# Reading a nanobody interface on a tail completion protein

A tyrosine stands out from a short strand of the tail completion protein, the target of this design exercise. Around it lie loops and a helix bearing a lysine and another tyrosine.

Target sequence: MAERWAQMTTDVIKGVAARIYEIMDGHATIYTGEVPQGYEPPCFFIEVLNAATELIVGRRYLETVNLNVSYFAPERDDGTVDHMNLEEIGERLRCALEYIHAAGNLTSGTDISSAEGDGAIHVAVTYAVHTLVPREEIPLMETLTQTPSVKEGG

Starting nanobody: QVQLQESGGGLVQAGGSLRLSCAASGRNVDKYNFGWFRQAPGKEREFVAAISWNGSTIKYVDSVKGRFTISRDNSKNTVYLEMNSLKPEDTAVYYCGAFIVANVDTNSTDLIDYWGQGTQVTVSS

The predicted pose of the binder on its target:
């Protein structure tokens, strides 16, 4: 269970990274996890804000990943923030992140929003993935829940 | 997609040197970050060195700093690992990896997009 959820988060991160790579035509430096010291714009940072798992029915789970993509633009010659570039890339991100491939599966992004802050544009998005847990890994309580929980009629 | 082929492995005595090569082919190979990883028998694959797509960022695991040098030649689409002062502990299969997410200090191999077949390095005492 825990190892599968860690892999799901990684698959979403890679799917987001691939979409950023596509919209930048491969000219993108993309980070996740620990923030490296001395990173140089232009660059993207993928941060997982929250991951959650919810039992839907039987052995089916809904796994949700809330994440943020930050884009840092090159400084203008005078050292000021290039707000036009931030807005342009932010708009492209909002469109691009509507769909990603996570582990080869087309996955839709929801609750997509963006905001500028601290010299960057930040785009938030949520992805939900349905998973099926193999029978040999299902706890006894879920088996009992399936039998007595035909409450979906009520 | 991207194919990676390592070469240059072999048997060497402790204190010796080897140069590994990773030939990359496929679409947009010059735009990937590359890394070297190694796997000793009975152990998990571990990070050794990485170089960014534009060459601006290079990182090493602490145990090889000062002994190993990673480089790339985009005219040949080839990544190198120059290995000096080799120790028996360096014995492993060495793998080349291509990746989009540039975190050179992550120990997670799950972020690697493409792997090579590996080349054996054996350091005898």
């Amino acid at each position: 269970m825990a190892e599968r959820w860690a892999q799901m988060t990684t698959d979403v991160i890679k799917g987001v990274a691939a979409r950023i790579y596509e919209i930048m035509d491969g000219h993108a430096t993309i980070y996740t996890g620990e923030v490296p010291q001395g990173y140089e714009p232009p660059c993207f940072f993928i941060e997982v804000l929250n991951a959650a798992t919810e039992l839907i029915v039987g052995r089916r789970y809904l796994e949700t990943v809330n994440l943020n993509v930050s884009y840092f633009a090159p400084e203008r010659d005078d050292g000021t923030v290039d707000h036009m570039n931030l807005e342009e890339i932010g708009e492209r991100l909002r469109c691009a992140l509507e769909y990603i491939h996570a582990a080869g599966n087309l996955t839709s992004g929801t609750d997509i929003s963006s905001a500028e802050g601290d010299g960057a544009i930040h785009v938030a998005v949520t992805y939900a993935v349905h998973t099926l847990v193999p029978r040999e890994e299902i706890p006894l309580m879920e088996t009992l829940t399936q039998t007595p929980s035909v409450k979906e009629g009520g | 997609q991207v194919q990676l082929q390592e070469s240059g492995g072999g048997l060497v005595q402790a204190g010796g040197s080897l140069r590994l090569s990773c030939a990359a082919s496929g679409r947009n190979v010059d735009k990937y970050n590359f890394g070297w990883f190694r796997q000793a028998p009975g152990k998990e694959r571990e990070f050794v060195a990485a170089i960014s797509w534009n060459g601006s960022t290079i990182k090493y695991v602490d145990s090889v700093k000062g002994r190993f040098t990673i480089s790339r030649d985009n005219s040949k689409n080839t990544v190198y690992l120059e290995m000096n002062s080799l120790k028996p502990e360096d014995t492993a299969v060495y793998y080349c990896g291509a990746f989009i997410v540039a975190n050179v200090d992550t120990n997670s191999t799950d972020l690697i997009d493409y792997w090579g077949q590996g080349t054996q390095v054996t350091v005898s005492s």

All structures and shifts in binding described here come from computation, not experiment. Numbering runs sequentially along each chain, without an antibody scheme. Changes are always in the binder, and each variant is made from, and compared with, the best design so far, called the working design.

At the start, binder Lys31 in CDR1 and Trp53 in CDR2 meet the target's loop around His27. In CDR3, positions 101–103 follow the target's Ile30–Thr32 stretch, while 110–112 reach its helix at Thr10 and Lys14.

## 1. D110Y

Q: What happens when D110Y puts an aromatic ring into CDR3?

A: Predicted affinity decreases. Like the aspartate, binder Tyr110 rests against target Thr10 and keeps a backbone hydrogen bond to target Lys14. The contacts do not explain the drop, though losing a negative charge near that lysine may contribute.

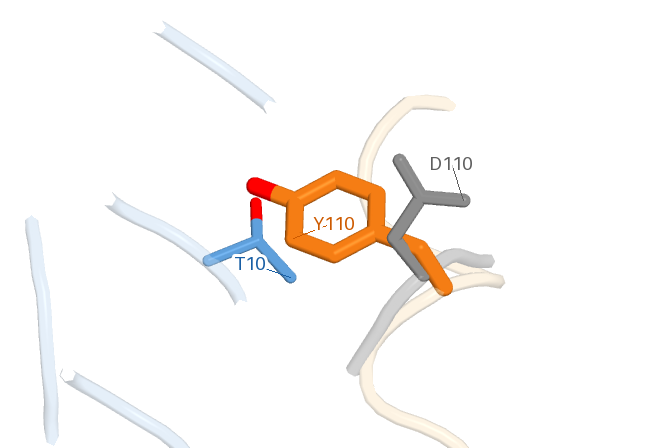
D110Y beside target Thr10, with the old side chain gray, the new one orange and target residues blue. Here and below, any dashes link polar atoms that lie close in one sampled model; a bond that most other predictions lack is treated as absent in the text.

## 2. L111G+I112V

Q: How does L111G+I112V, which shrinks neighboring CDR3 side chains, fare?

A: It is predicted to bind far worse, and no reliable pose emerges. Binder Leu111 had lain against target Thr10 and Lys14, while Ile112 hydrogen-bonded to that lysine through its backbone. Glycine removes the leucine's nonpolar surface and loosens the loop, a plausible cause, although the changes are not separated.

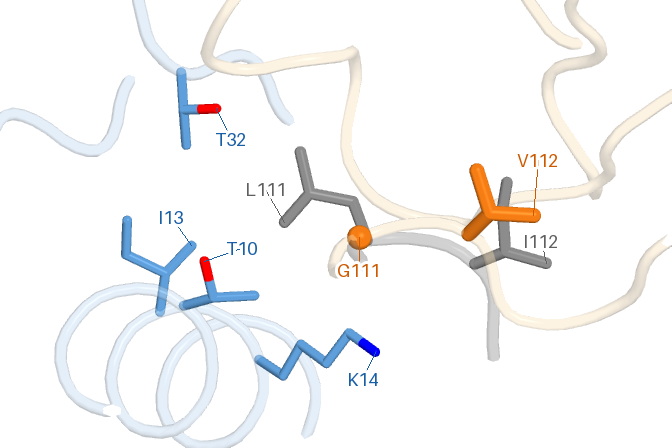
L111G+I112V with target Thr10, Ile13, Lys14 and Thr32.

## 3. V101P+A102E+L111V

Q: What follows from V101P+A102E+L111V, all in CDR3?

A: Predicted binding is greatly reduced, leaving the pose uncertain. Previously, binder Val101 touched target Tyr31 and Thr32, Ala102 paired its backbone with target Ile30, and Leu111 met the helix. Proline could distort that pairing, glutamate puts charge by an aromatic ring, and valine has less reach. Any could contribute.

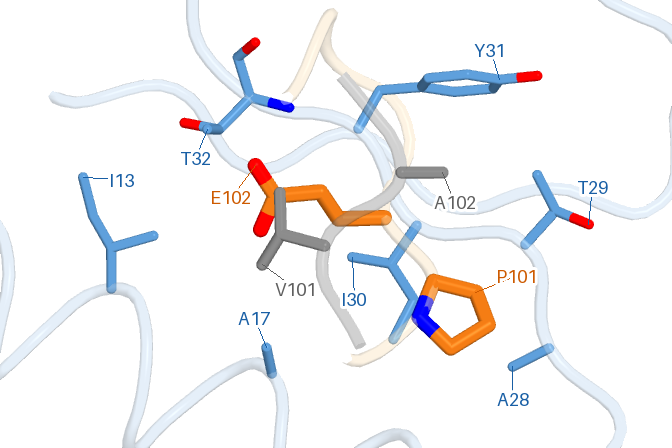
A102E and V101P laid onto the earlier design's pose, near target Ile30, Tyr31 and Thr32.

## 4. K31Q+N103V+D105N

Q: Does K31Q+N103V+D105N, spanning CDR1 and CDR3, make a difference?

A: The set is predicted to be tolerated, with no clear gain. Binder Gln31 stays against target Tyr21 and Gly26, adding a backbone hydrogen bond to Tyr21 but losing the lysine's contacts with Asp25 and His27. Binder Val103 still touches target Thr32, and Asn105 hydrogen-bonds to target Glu34, which the aspartate only grazed. Gains and losses may cancel, and the working design stays.

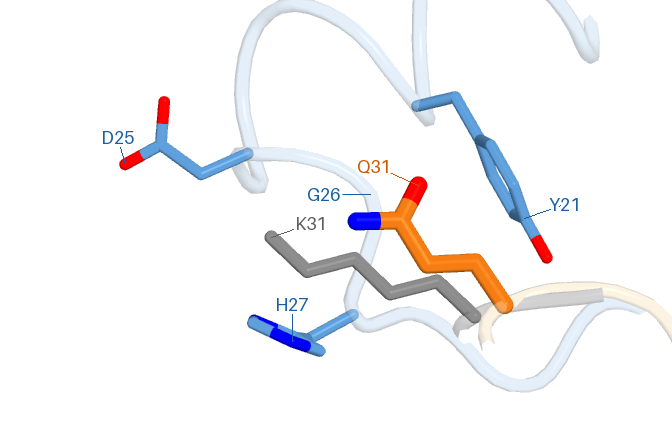
K31Q with target Tyr21, Asp25, Gly26 and His27.

## 5. A102H+I112L

Q: Where does A102H+I112L, with a polar ring and a leucine in CDR3, place the design?

A: It scores below the working design in predicted binding. Binder His102 keeps the alanine's contacts with target Ile30 and Tyr31 and adds backbone pairing with target Thr32. Binder Leu112 retains the backbone bond to target Lys14. Nothing in these contacts accounts for the decline.

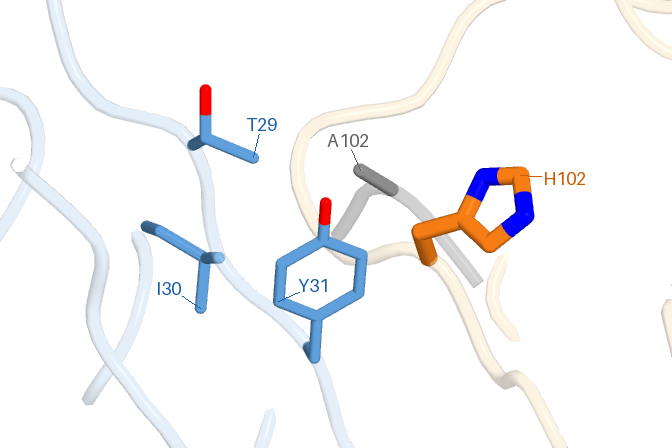
A102H with target Thr29, Ile30 and Tyr31.

## 6. Y32W+L111P

Q: What does Y32W+L111P do, enlarging a CDR1 ring and stiffening CDR3?

A: The pair is predicted to be highly damaging, and the complex cannot be modelled with confidence. Binder Tyr32 had no stable target contact, whereas Leu111 leaned on the target helix. Proline may disrupt that arrangement, though the bulky tryptophan could also interfere.

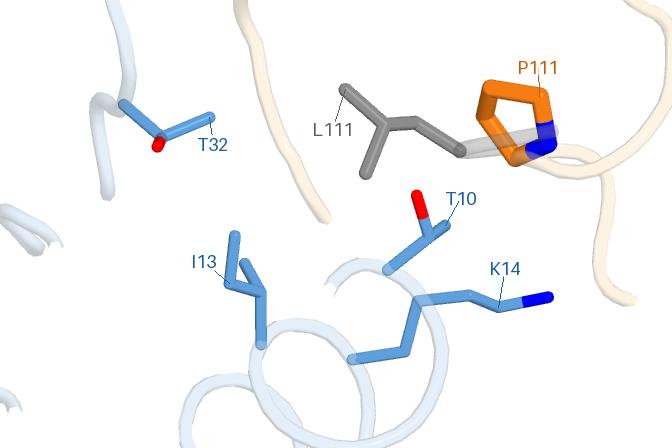
L111P with target Thr10, Ile13, Lys14 and Thr32.

## 7. K31R+Y32D+V101T

Q: How does the more polar combination K31R+Y32D+V101T compare?

A: Predicted affinity decreases. Binder Arg31 trades the lysine's hydrogen bond to the target Asp25 backbone for one to His27. Binder Asp32 gains a hydrogen bond to target Tyr21, while Thr101 keeps target Thr32 but loses Tyr31. Binder Asn28 and Ile100 also pick up helix contacts. New hydrogen bonds may not repay the cost of shielding polar groups from water.

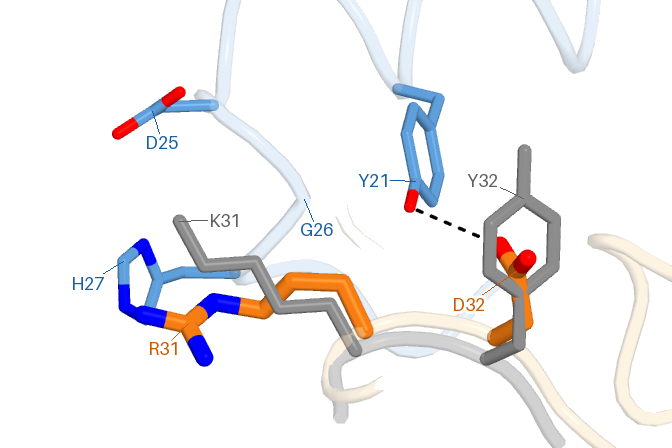
K31R and Y32D with target Tyr21, Asp25, Gly26 and His27.

## 8. N28I+Y32F+I100L

Q: And what of N28I+Y32F+I100L, which makes CDR1 more hydrophobic and reshapes a CDR3 side chain?

A: Predicted binding is essentially unchanged, so nothing is carried forward. Binder Ile28 and Phe32 make no lasting target contact. Binder Leu100 settles against target Ala17, Ala18 and Tyr21, where isoleucine only brushed the surface, but Trp53 loses its hydrogen bond to target Thr29. These effects may offset each other.

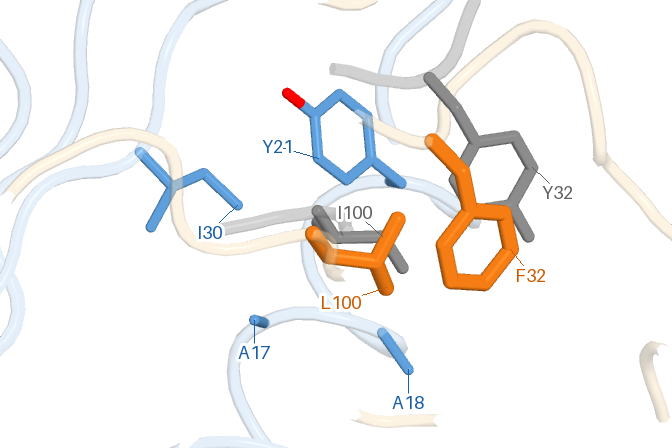
I100L and Y32F with target Ala17, Ala18, Tyr21 and Ile30.

## 9. D105F+L111N+I112L

Q: What comes of redistributing CDR3's polar and nonpolar groups with D105F+L111N+I112L?

A: The variant is predicted to bind much worse and has no dependable pose. Binder Asp105 had only skimmed target Glu34, while Leu111 and Ile112 engaged target Lys14. Asparagine probably suits the lysine's hydrocarbon stem less well than leucine. Every replacement of Leu111 has accompanied a steep predicted loss, though always alongside other changes.

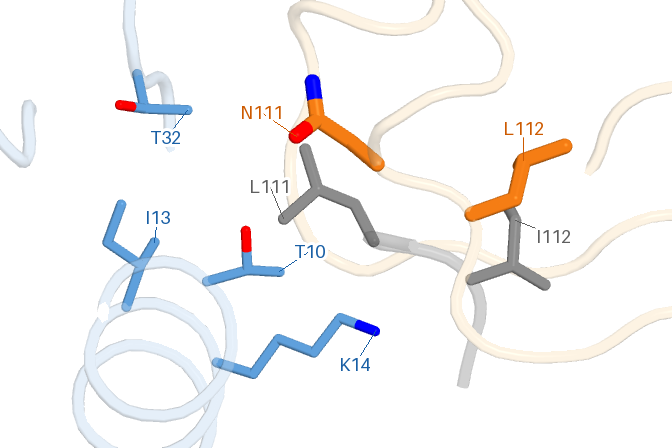
L111N and I112L with target Thr10, Ile13, Lys14 and Thr32.

## 10. N28Y

Q: What is the effect of N28Y alone in CDR1?

A: It is predicted to be tolerated, without displacing the working design. Binder Asn28 grazed target Tyr21, and Tyr28 grazes target Asp25 instead. Elsewhere, binder Ile100 moves against target Ile30. Position 28 appears too peripheral for its side chain to matter much.

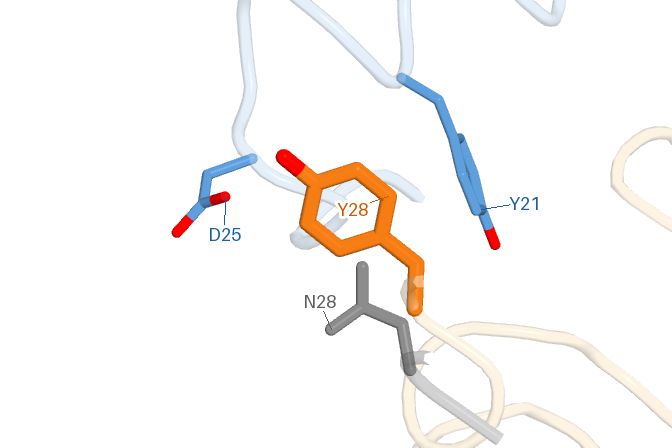
N28Y with target Tyr21 and Asp25.

## 11. A102D+I112W+D113Q

Q: How does CDR3 respond to A102D+I112W+D113Q?

A: Predicted affinity decreases sharply, and no convincing pose remains. Binder Ala102 had paired with the target strand, Ile112 bonded to target Lys14, and Asp113 lightly touched it. As in variant 3, an acid at 102 may be poorly placed beside target Tyr31, but the added bulk at 112 and lost charge at 113 are also candidates.

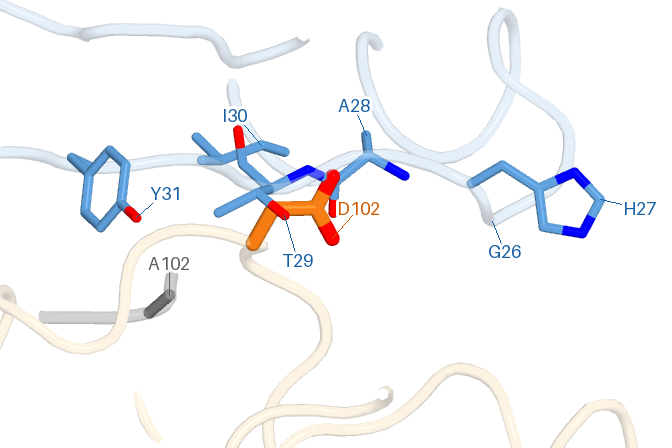
A102D laid onto the earlier design's pose, near target Thr29, Ile30 and Tyr31.

## 12. N103D

Q: What happens when N103D turns a CDR3 amide into an acid?

A: Predicted binding is improved, and N103D enters the working design. Binder Asp103 rests on target Thr32 just as asparagine did, so the contacts leave the gain unexplained. The similarly shaped acid might influence loop conformation or longer-range electrostatics.

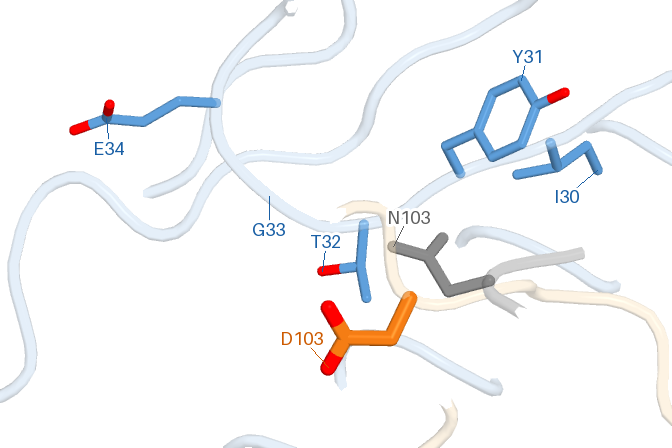
N103D with target Ile30, Tyr31, Thr32, Gly33 and Glu34.

## 13. W53I+I100L

Q: What results from W53I+I100L, in CDR2 and CDR3?

A: It scores far below the working design in predicted binding. Binder Trp53 had covered target His27 and hydrogen-bonded to target Thr29 and the Ala28 backbone. Ile53 loses all of this and touches target Tyr21 instead. Binder position 100 meets Tyr21 either way. Since I100L was tolerated within variant 8, losing tryptophan's broad ring and hydrogen-bond donor is the likelier cause.

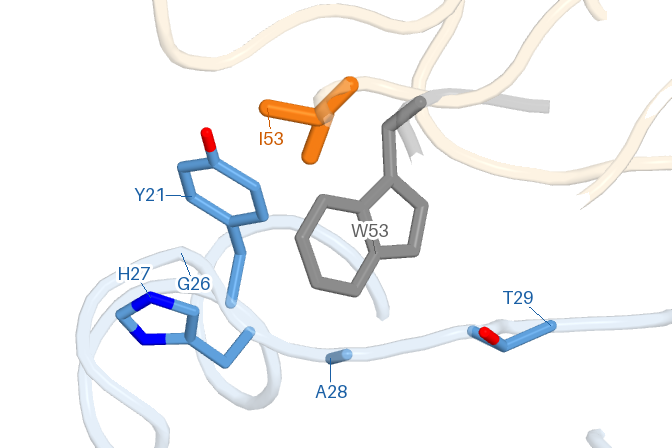
W53I with target Tyr21, Gly26, His27, Ala28 and Thr29.

## 14. K31R+A102F

Q: How does K31R+A102F, with larger side chains in CDR1 and CDR3, perform?

A: Predicted affinity increases, and both changes are kept. Binder Arg31 preserves the lysine's packing and its bond to the target Asp25 backbone, losing the salt bridge but hydrogen-bonding to target His27. Binder Phe102 retains the backbone pairing with target Ile30 and Thr32 and offers target Tyr31 an uncharged, nonpolar ring.

Binder Thr57 also gains packing and a hydrogen bond with target Tyr31, which Val101 leaves, and Trp53 settles against target Thr29. Neither change can take sole credit, especially as K31R also appeared in the lower-ranked variant 7.

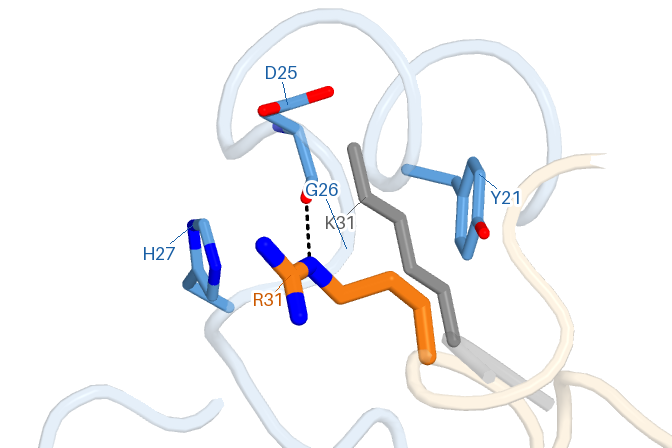
K31R with target Tyr21, Asp25, Gly26 and His27.

## 15. R31Y+N54S

Q: What does R31Y+N54S do across CDR1 and CDR2?

A: It is predicted to be severely damaging. Binder Tyr31 still lies against target Tyr21, Gly26 and His27, but lacks arginine's hydrogen bonds to Asp25 and His27. Binder Ser54 loses a faint contact with target Thr29, while Tyr32 gains packing on target Tyr21. A rigid ring may fit this loop poorly compared with a flexible polar chain, although N54S could share responsibility.

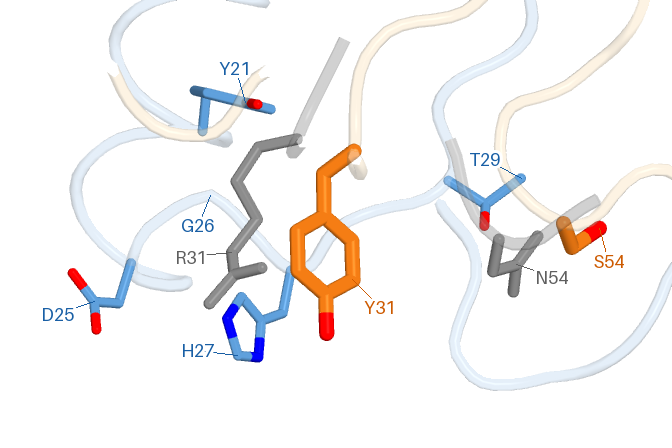
R31Y and N54S with target Tyr21, Asp25, Gly26, His27 and Thr29.

## 16. N54D

Q: What about N54D, an amide-to-acid change in CDR2?

A: The variant is predicted to bind worse. Binder Asp54 gives up asparagine's light touch on target Thr29. Binder Trp53 also loses packing there, and Thr57 loses its contacts with target Tyr31, although Asp110 gains contact with target Thr10. Asn54 may help position its CDR2 neighbors.

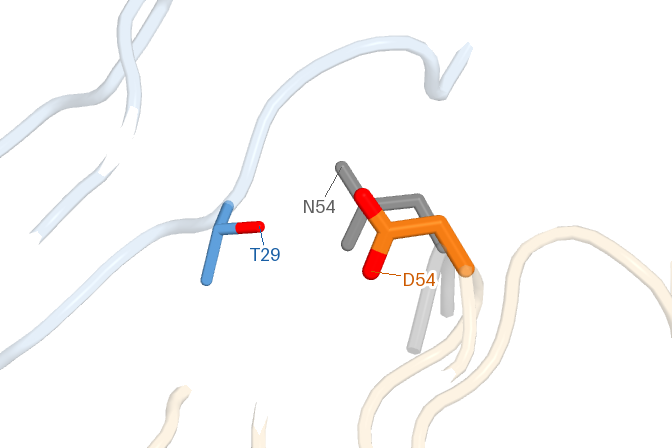
N54D with target Thr29.

## 17. Y32L+F34M+S52T

Q: How does Y32L+F34M+S52T, replacing aromatics around CDR1 and adding a methyl group in CDR2, turn out?

A: The combination is predicted to be advantageous and becomes the working design. Binder Leu32 packs against target Tyr21 and Thr52 against target Thr29, where their predecessors made only glancing contact. Binder Met34, like the phenylalanine, has no persistent target contact. A closer fit may explain the gain, but the contributions are not isolated.

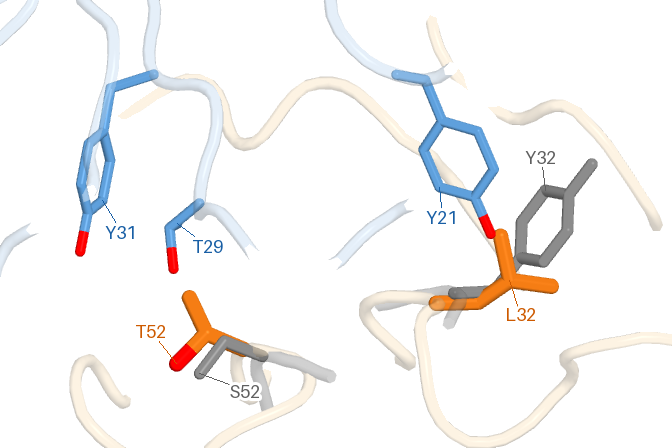
S52T and Y32L with target Tyr21, Thr29 and Tyr31.

## The resulting design

The best design overall carries K31R+Y32L+F34M+S52T+A102F+N103D. It is predicted to bind far better than the starting nanobody, with a confidently modelled interface.

Final sequence: QVQLQESGGGLVQAGGSLRLSCAASGRNVDRLNMGWFRQAPGKEREFVAAITWNGSTIKYVDSVKGRFTISRDNSKNTVYLEMNSLKPEDTAVYYCGAFIVFDVDTNSTDLIDYWGQGTQVTVSS

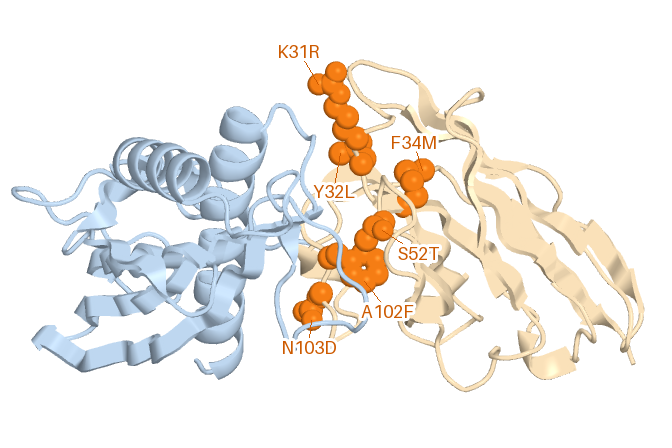
The whole final complex, with the target pale blue, the binder pale orange and side chains that differ from the start as orange spheres.

## What this target asks of a binder

Along the target's Ile30–Thr32 stretch, the predictions favor CDR3 backbone pairing through binder positions 102 and 104, with Phe102, Val104 and Thr57 around target Tyr31. Aspartate at binder 103 is a gain shown by a single change.

At the target's Asp25–Thr29 stretch, they favor a long, flexible hydrogen-bond donor at binder 31, here arginine, together with Trp53, Asn54 and a small side chain such as Thr52. On the target helix, aliphatic binder residues fit the models: Leu32 and Ile100 against Tyr21, and Leu111 against Thr10 and Lys14. Binder Asp110 and Asp113 stay near that lysine, the latter forming a salt bridge.

The predictions disfavor tyrosine at binder 110 and aspartate at 54, each tested alone. Combined changes also argue, less directly, against replacing Leu111 or Trp53, placing an acid at 102, or putting tyrosine at 31. Extra hydrogen bonds alone do not ensure better predicted binding.